Designing a minibinder against a Sphingomonadales PqqD family protein

Target sequence: MKTGDPRAIYRRCEDLVVCDLDGGSALLDLNTSTYFKLNGTASFIWEKLGDRPMSADMLAEELIQVYDVDKAVCLPDIQNVLAELATAKLVTTVHP

Starting binder: NKPANSPVVQSMQNGEPGVQEIGPDSKISLEEAMRILMKLAPSVIKKYPNDPKKMIKGLLLTKRYMILKLKKHLQ

In silico complex, binder last:
């Protein structure tokens, strides 16, 4: 199920501490005292959102520049991971 | 060519969840938990160098996670 506009803009939530792991990242949420592990795709997304708010379409364009995958394959996965991040309250949408 | 077996490509191919909450019941070994703690503590310090209240909170939370994981391991 597609769960979002690929042009919707996301940004990181605040008060999250990140560290790099082999193949992913770990996050600590200071407000909920909760820890998360991010897979490789989620870690990539998290890292890029540190530079500026970005949409799924923008993230897919960044990802295909670095990895050997088609945009048609990675865009739905990026949308799904953004939805997971939003559900966990790690990212939020920004309205134009 | 770009790497085909990178963690990013592998996570797309494996269908693994992008986000997993880590609790005392997680399947992360004590050794892996120690590794995460060793990396999180400096990250807390770097993120809040001028906010000692948040820095101390972050460091205490990383310690609490280790204690809870160790208790689970010993049971």

All structures and binding outcomes here were predicted computationally, not measured.

1. The binder was changed by Glu32Arg, Leu40Asp and Lys54Tyr. Predicted binding fell sharply, and no reliable pose emerged. Glu32 and Lys54 had formed salt bridges with target Lys37 and Asp15, while Leu40 had rested on target Val17, Cys19 and Tyr35. Losing both charge pairs and placing an acid on a hydrophobic patch could each have hurt. The starting design was retained.

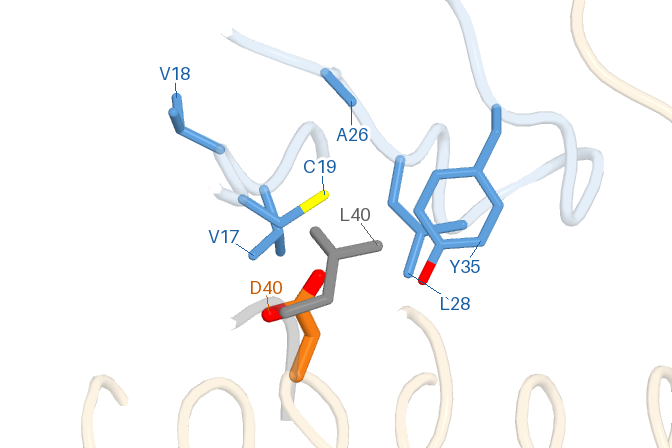
Leu40Asp near target Val17, Cys19 and Tyr35, with the old side chain gray, the new one orange and target residues blue. The close-ups each come from a single predicted structure, whose polar contacts are dashed; the description keeps to bonds found in a majority of the models.

2. For Glu32Phe, Leu40Ile and Thr62Ser, predicted binding was lower than for the starting design. Phe32 lay against target Leu21 and Lys37 but could not form the salt bridge, a possible cost. Ile40 traded target Tyr35 for Leu28, and Ser62 preserved the backbone hydrogen bond to target Tyr35.

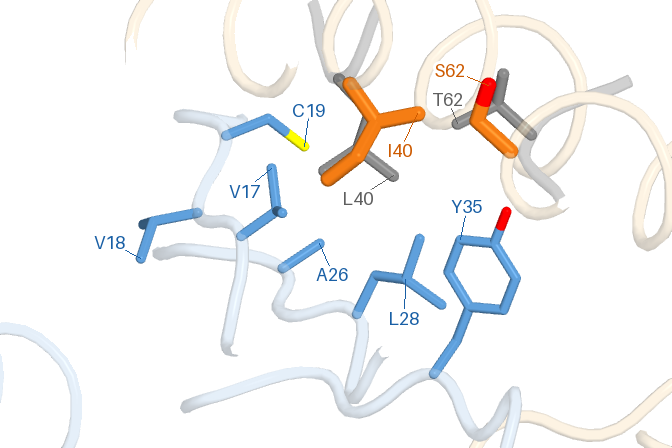
Leu40Ile and Thr62Ser beside target Val17, Cys19, Leu28 and Tyr35.

3. With Pro7Gln and Glu21Arg, the binder was predicted to hold the target about as firmly. Gln7 added a hydrogen bond to the backbone of target Gly23. Arg21 touched target Thr34 and Phe36 as glutamate had, suggesting that charge mattered little there. Neither mutation was kept.

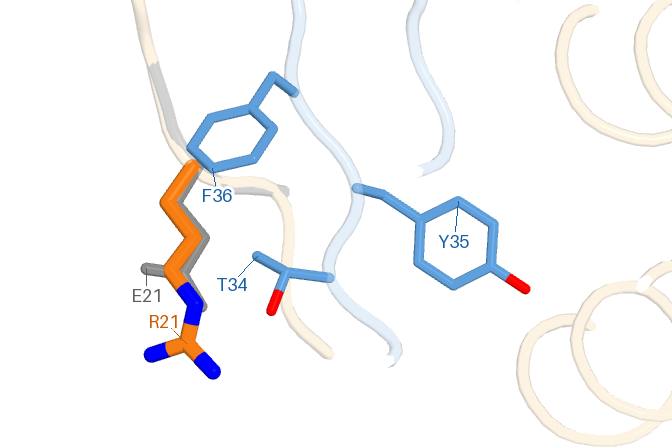
Glu21Arg beside target Thr34, Tyr35 and Phe36.

4. Pro3Glu, Ala4Ser, Gln20Glu and Leu61Ile came next, and predicted binding improved. Pro3 had only grazed the target, whereas Glu3 made backbone hydrogen bonds with target Val66 and Asp68, plausibly helped by the amide hydrogen that proline lacks. Ser4 reached target Asp68, Glu20 kept its backbone pairing with target Lys37, and Ile61 exchanged a hydrogen bond to target Tyr35 for packing. No mutation could be credited alone, and all four entered the best design so far.

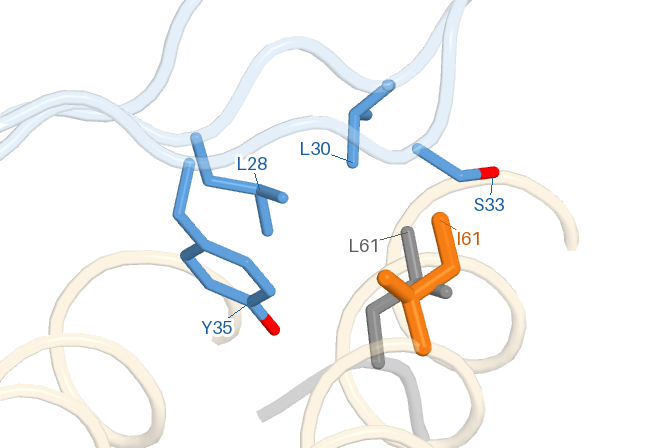
Leu61Ile among target Leu28, Leu30, Ser33 and Tyr35.

5. For Val19Ala and Leu40Tyr, predicted binding was far lower than for the best design so far, with no dependable pose. Val19, on the binder's strand, had nestled against target Phe36, Leu38, Glu84 and Leu85. Alanine may have underfilled that site, while tyrosine may have crowded the patch beneath binder position 40.

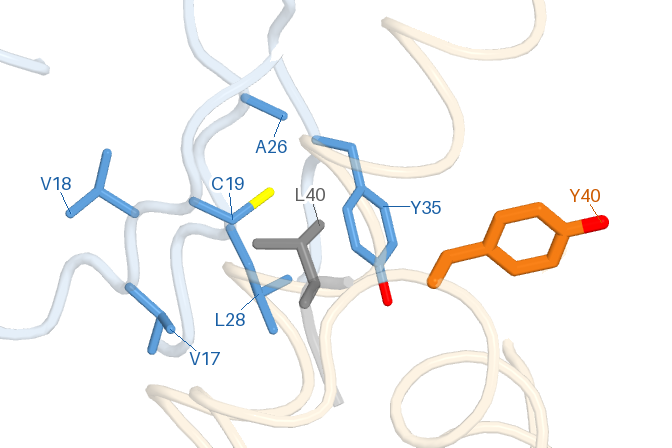
Leu40Tyr, overlaid on the earlier design's pose, near target Val17, Cys19, Ala26, Leu28 and Tyr35.

6. With Glu20Tyr, Glu21Phe and Gly58Met, the modelled binder held the target less firmly. Tyr20 added packing on target Lys37, Phe21 covered target Thr34 and Phe36, and Met58 reached target Leu28. Elsewhere, binder Pro7, Ser11 and Lys39 lost contacts while others formed, leaving no clear explanation. The variant was dropped.

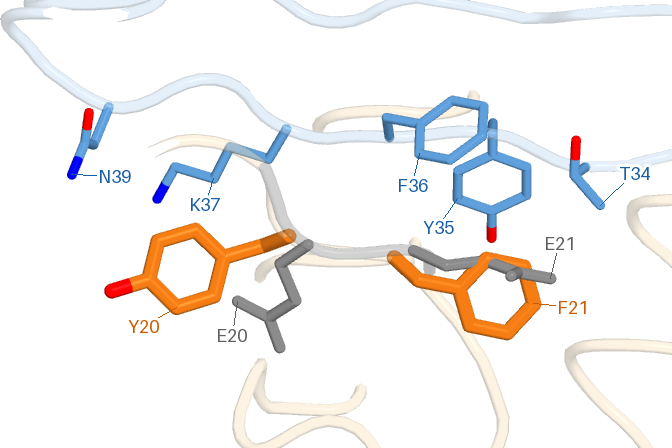
Glu20Tyr and Glu21Phe beside target Thr34, Phe36 and Lys37.

7. The binder received Val8Met, Ser43Asn and Lys54Met, which impaired predicted binding. Met8, in the first helix, reached target Phe44 but lost target Leu63 and the backbone hydrogen bond to target Thr41. Asn43 still bonded to the backbone of target Val18. Met54 gave up the salt bridge with target Asp15, so either methionine could have been responsible.

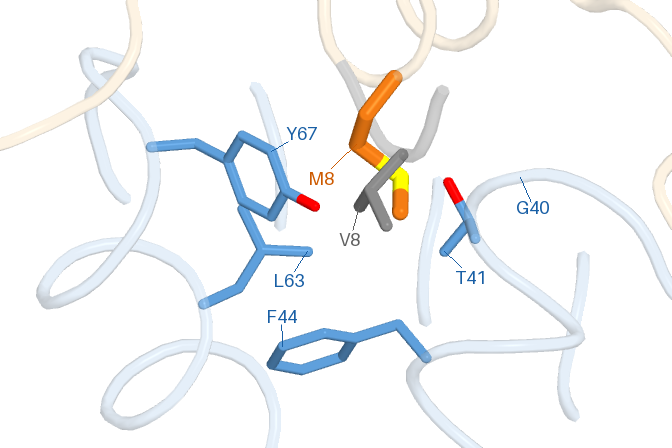
Val8Met among target Gly40, Thr41, Phe44, Leu63 and Tyr67.

8. For Val19Arg, Leu37Lys, Lys47Gly and Ile61Arg, computed binding was much lower, and the binder could not be placed with confidence. Positive charges replaced three hydrophobic side chains that had touched target Phe36, Tyr35 and Leu28, among others, and burying them was probably costly. Gly47 also removed a side chain that had rested on target Leu16 and Val17.

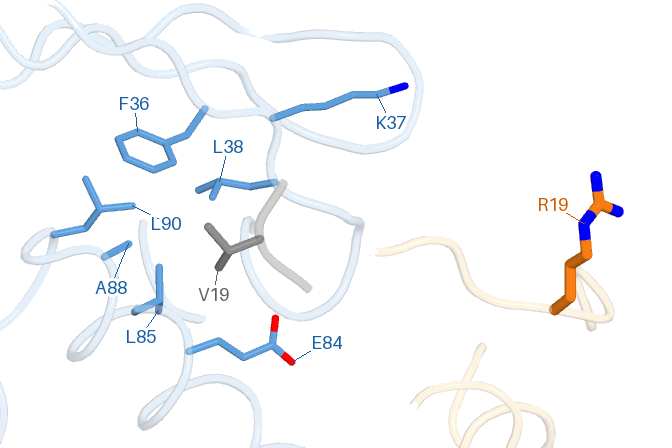
Val19Arg, overlaid on the earlier design's pose, near target Phe36, Leu38, Glu84 and Leu85.

9. With Met12Arg, Ile22Val and Ile61Ser, the binder was expected to hold the target less firmly. Arg12 formed a salt bridge with target Asp77 but left target Leu63, Val69 and Cys74. Val22 kept isoleucine's contacts. Ser61 hydrogen-bonded to target Ser33 and Tyr35 but no longer covered target Leu28 and Leu30. The new polar bonds apparently did not repay the lost packing.

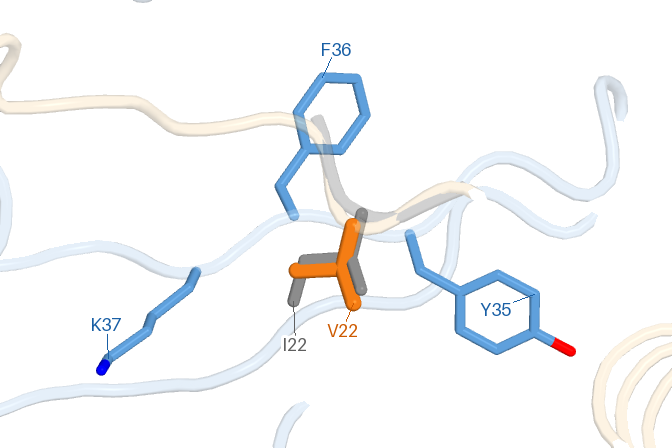
Ile22Val beside target Tyr35, Phe36 and Lys37.

10. The binder was changed by Leu40Ile, Val44Ala and Tyr65Phe, and predicted binding weakened. Ile40 lost target Ala26. Ala44 still touched target Val17, though binder Lys47 no longer did, and Phe65 stayed on target Tyr35. A looser fit between the second helix and the target's strands was one possible cause.

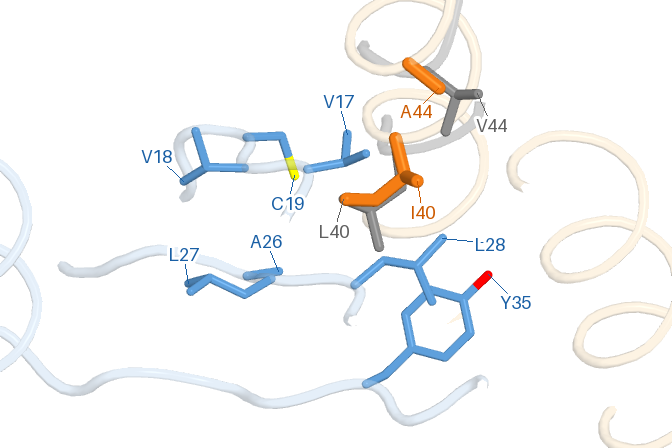
Leu40Ile and Val44Ala near target Val17, Cys19, Ala26 and Leu28.

11. For Glu3Gln, Gly18Met and Glu20Arg, predicted binding was probably lower. Gln3 and Arg20 preserved their backbone pairings. Met18 gained target Thr41 and Val81 but lost glycine's backbone hydrogen bond to target Glu84. Several first-helix contacts also disappeared, hinting that the added bulk disturbed that region. The variant was not kept.

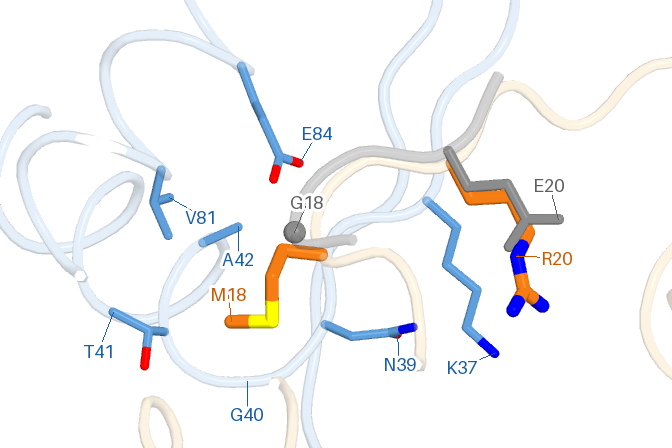
Gly18Met and Glu20Arg near target Lys37, Asn39, Thr41, Val81 and Glu84.

12. With Val19Phe and Glu21Pro, the modelled binder held the target less firmly. Phe19 extended to target Ala42 and Ala88 but lost the backbone hydrogen bond to target Glu84. Pro21 only brushed target Phe36, where glutamate had packed. Either the large ring or proline's constrained backbone may have distorted the binder's strand.

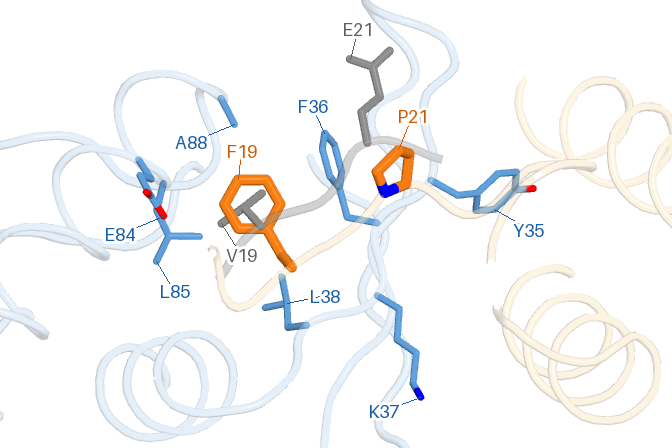
Val19Phe and Glu21Pro near target Phe36, Leu38, Glu84, Leu85 and Ala88.

13. The binder took Pro42Lys, Ile61Leu and Tyr65Phe, which enhanced predicted binding. Leu61 regained its backbone hydrogen bond to target Tyr35, and Phe65 packed on that ring as tyrosine had. Position 42 made no lasting target contact before or after, but removing a proline may have steadied the second helix. The contacts did not settle the cause, and the variant became the best design so far.

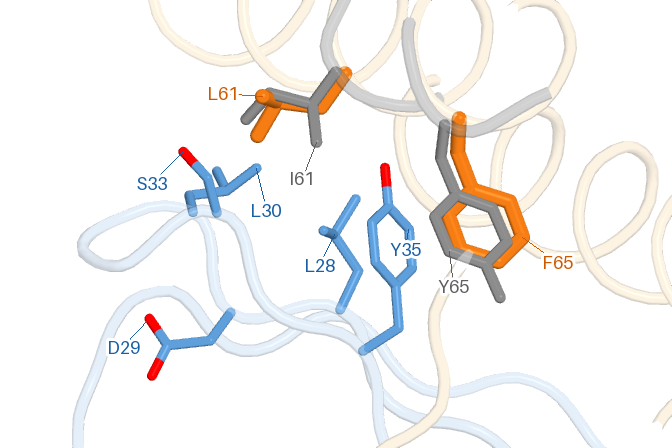
Ile61Leu and Tyr65Phe beside target Leu28, Leu30, Ser33 and Tyr35.

14. For Glu16Gln and Thr62Ile, predicted binding was higher. Gln16, like glutamate, scarcely met target Asn39. Ile62 kept the backbone hydrogen bond to target Tyr35 and took over target Leu28 from binder Leu61, while binder Leu40 gained target Leu27. Better hydrophobic coverage was a plausible reason, although neither mutation was tested alone. Both were carried forward.

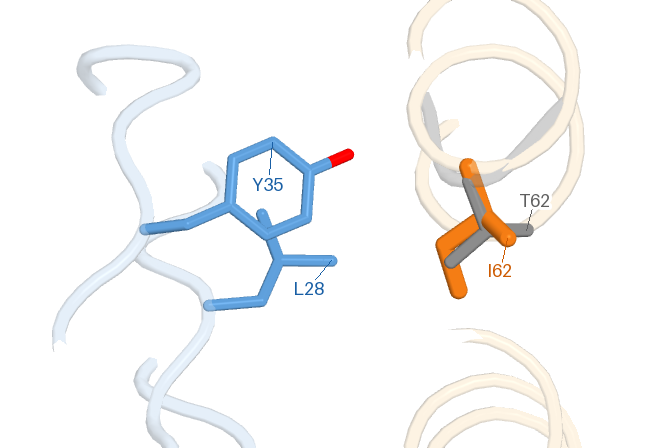
Thr62Ile beside target Leu28 and Tyr35.

15. With Glu21Leu, Tyr48Leu and Phe65Met, the binder was predicted to hold the target far less firmly than the best design so far. Leu21 kept glutamate's contacts, and Met65 spread from target Tyr35 onto Leu28, Ser33 and Thr34. Leu48, however, lost tyrosine's hydrogen bond to target Asp15 and most of its contact with target Leu30, possibly loosening that edge of the interface.

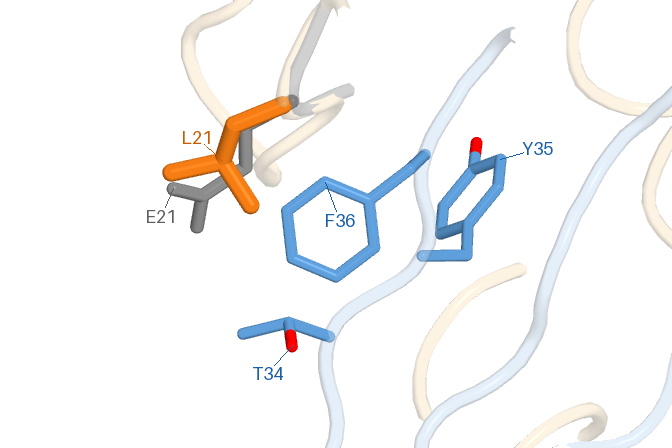
Glu21Leu beside target Thr34, Tyr35 and Phe36.

16. The binder was changed by Lys2Val, Ser11His, Met12Arg and Phe65Tyr, with no net effect on predicted binding. Val2 let go of target residues Ile64 to Asp68, and binder Glu3 lost its backbone bonds. His11 moved from target Asn39 and Gly40 to Val81, Arg12 retained only target Asp77, and Tyr65 stayed on target Tyr35. The contacts did not explain why such losses were tolerated. The variant was not adopted.

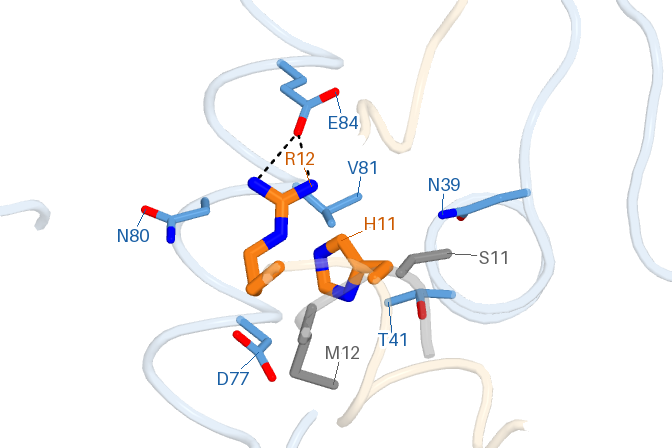
Met12Arg and Ser11His, with the old binder overlaid on the new pose, near target Asn39, Asp77 and Val81.

17. For Ser11Gln, Glu21Tyr, Ile22Val and Tyr48His, predicted binding was far lower. Gln11 added a hydrogen bond to the backbone of target Thr41, Tyr21 lost target Phe36, and Val22 preserved isoleucine's contacts. His48, like leucine earlier, lost the bond to target Asp15 and barely reached target Leu30, again pointing to a role for Tyr48.

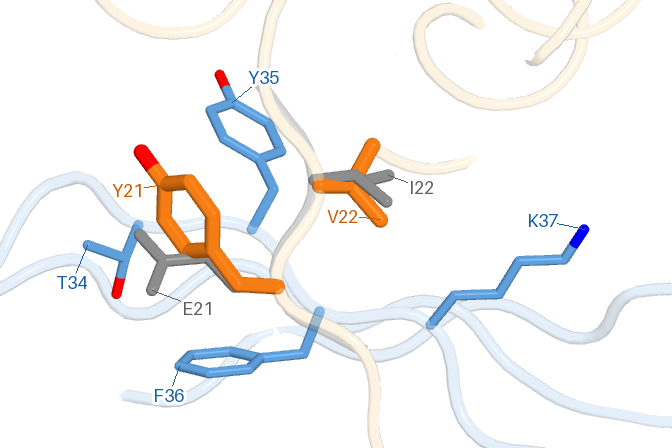
Ile22Val and Glu21Tyr beside target Thr34, Tyr35, Phe36 and Lys37.

Variant 14 was the best overall, with a confidently modelled interface and far better predicted binding than the start. It carried Pro3Glu, Ala4Ser, Glu16Gln, Gln20Glu, Pro42Lys, Thr62Ile and Tyr65Phe.

Final binder: NKESNSPVVQSMQNGQPGVEEIGPDSKISLEEAMRILMKLAKSVIKKYPNDPKKMIKGLLLIKRFMILKLKKHLQ

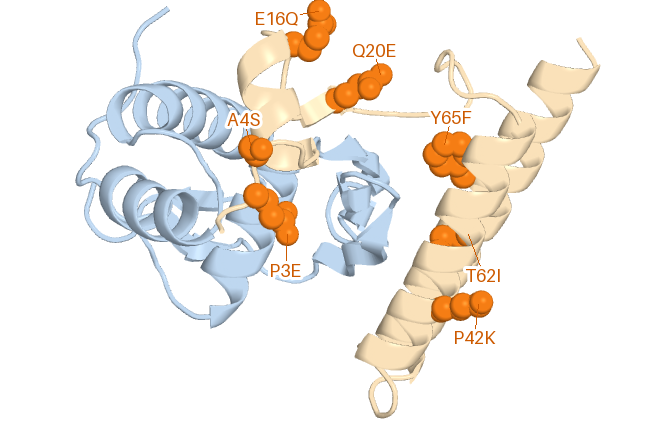
The final complex, with the target pale blue, the binder pale orange and side chains that differ from the start shown as orange spheres.

The predictions favored a binder whose Gly18, Glu20 and Ile22 paired through their backbones with target Asn39, Lys37 and Tyr35, with valine at binder position 19 against target Phe36, Leu38 and Leu85. They also favored aliphatic cover for the hydrophobic face formed by target Val17, Cys19, Leu28, Leu30 and Tyr35: leucine at binder position 40, leucine or isoleucine at 61, and isoleucine at 62. Either phenylalanine or tyrosine served at 65. Around this core, binder Tyr48 and Lys54 engaged target Asp15, and binder Glu32 paired with target Lys37. Binder Val8 and Met12 covered the site around target Leu63, although Met12 and the N-terminal contacts appeared less essential.

Because mutations always came in groups, these preferences remained inferences. The predictions argued against charged, smaller or bulkier replacements at binder positions 19 and 40, polar residues at 61, proline in the strand, and giving up Tyr48 or the salt bridges. Larger side chains that merely touched more of the target did not reliably improve predicted binding.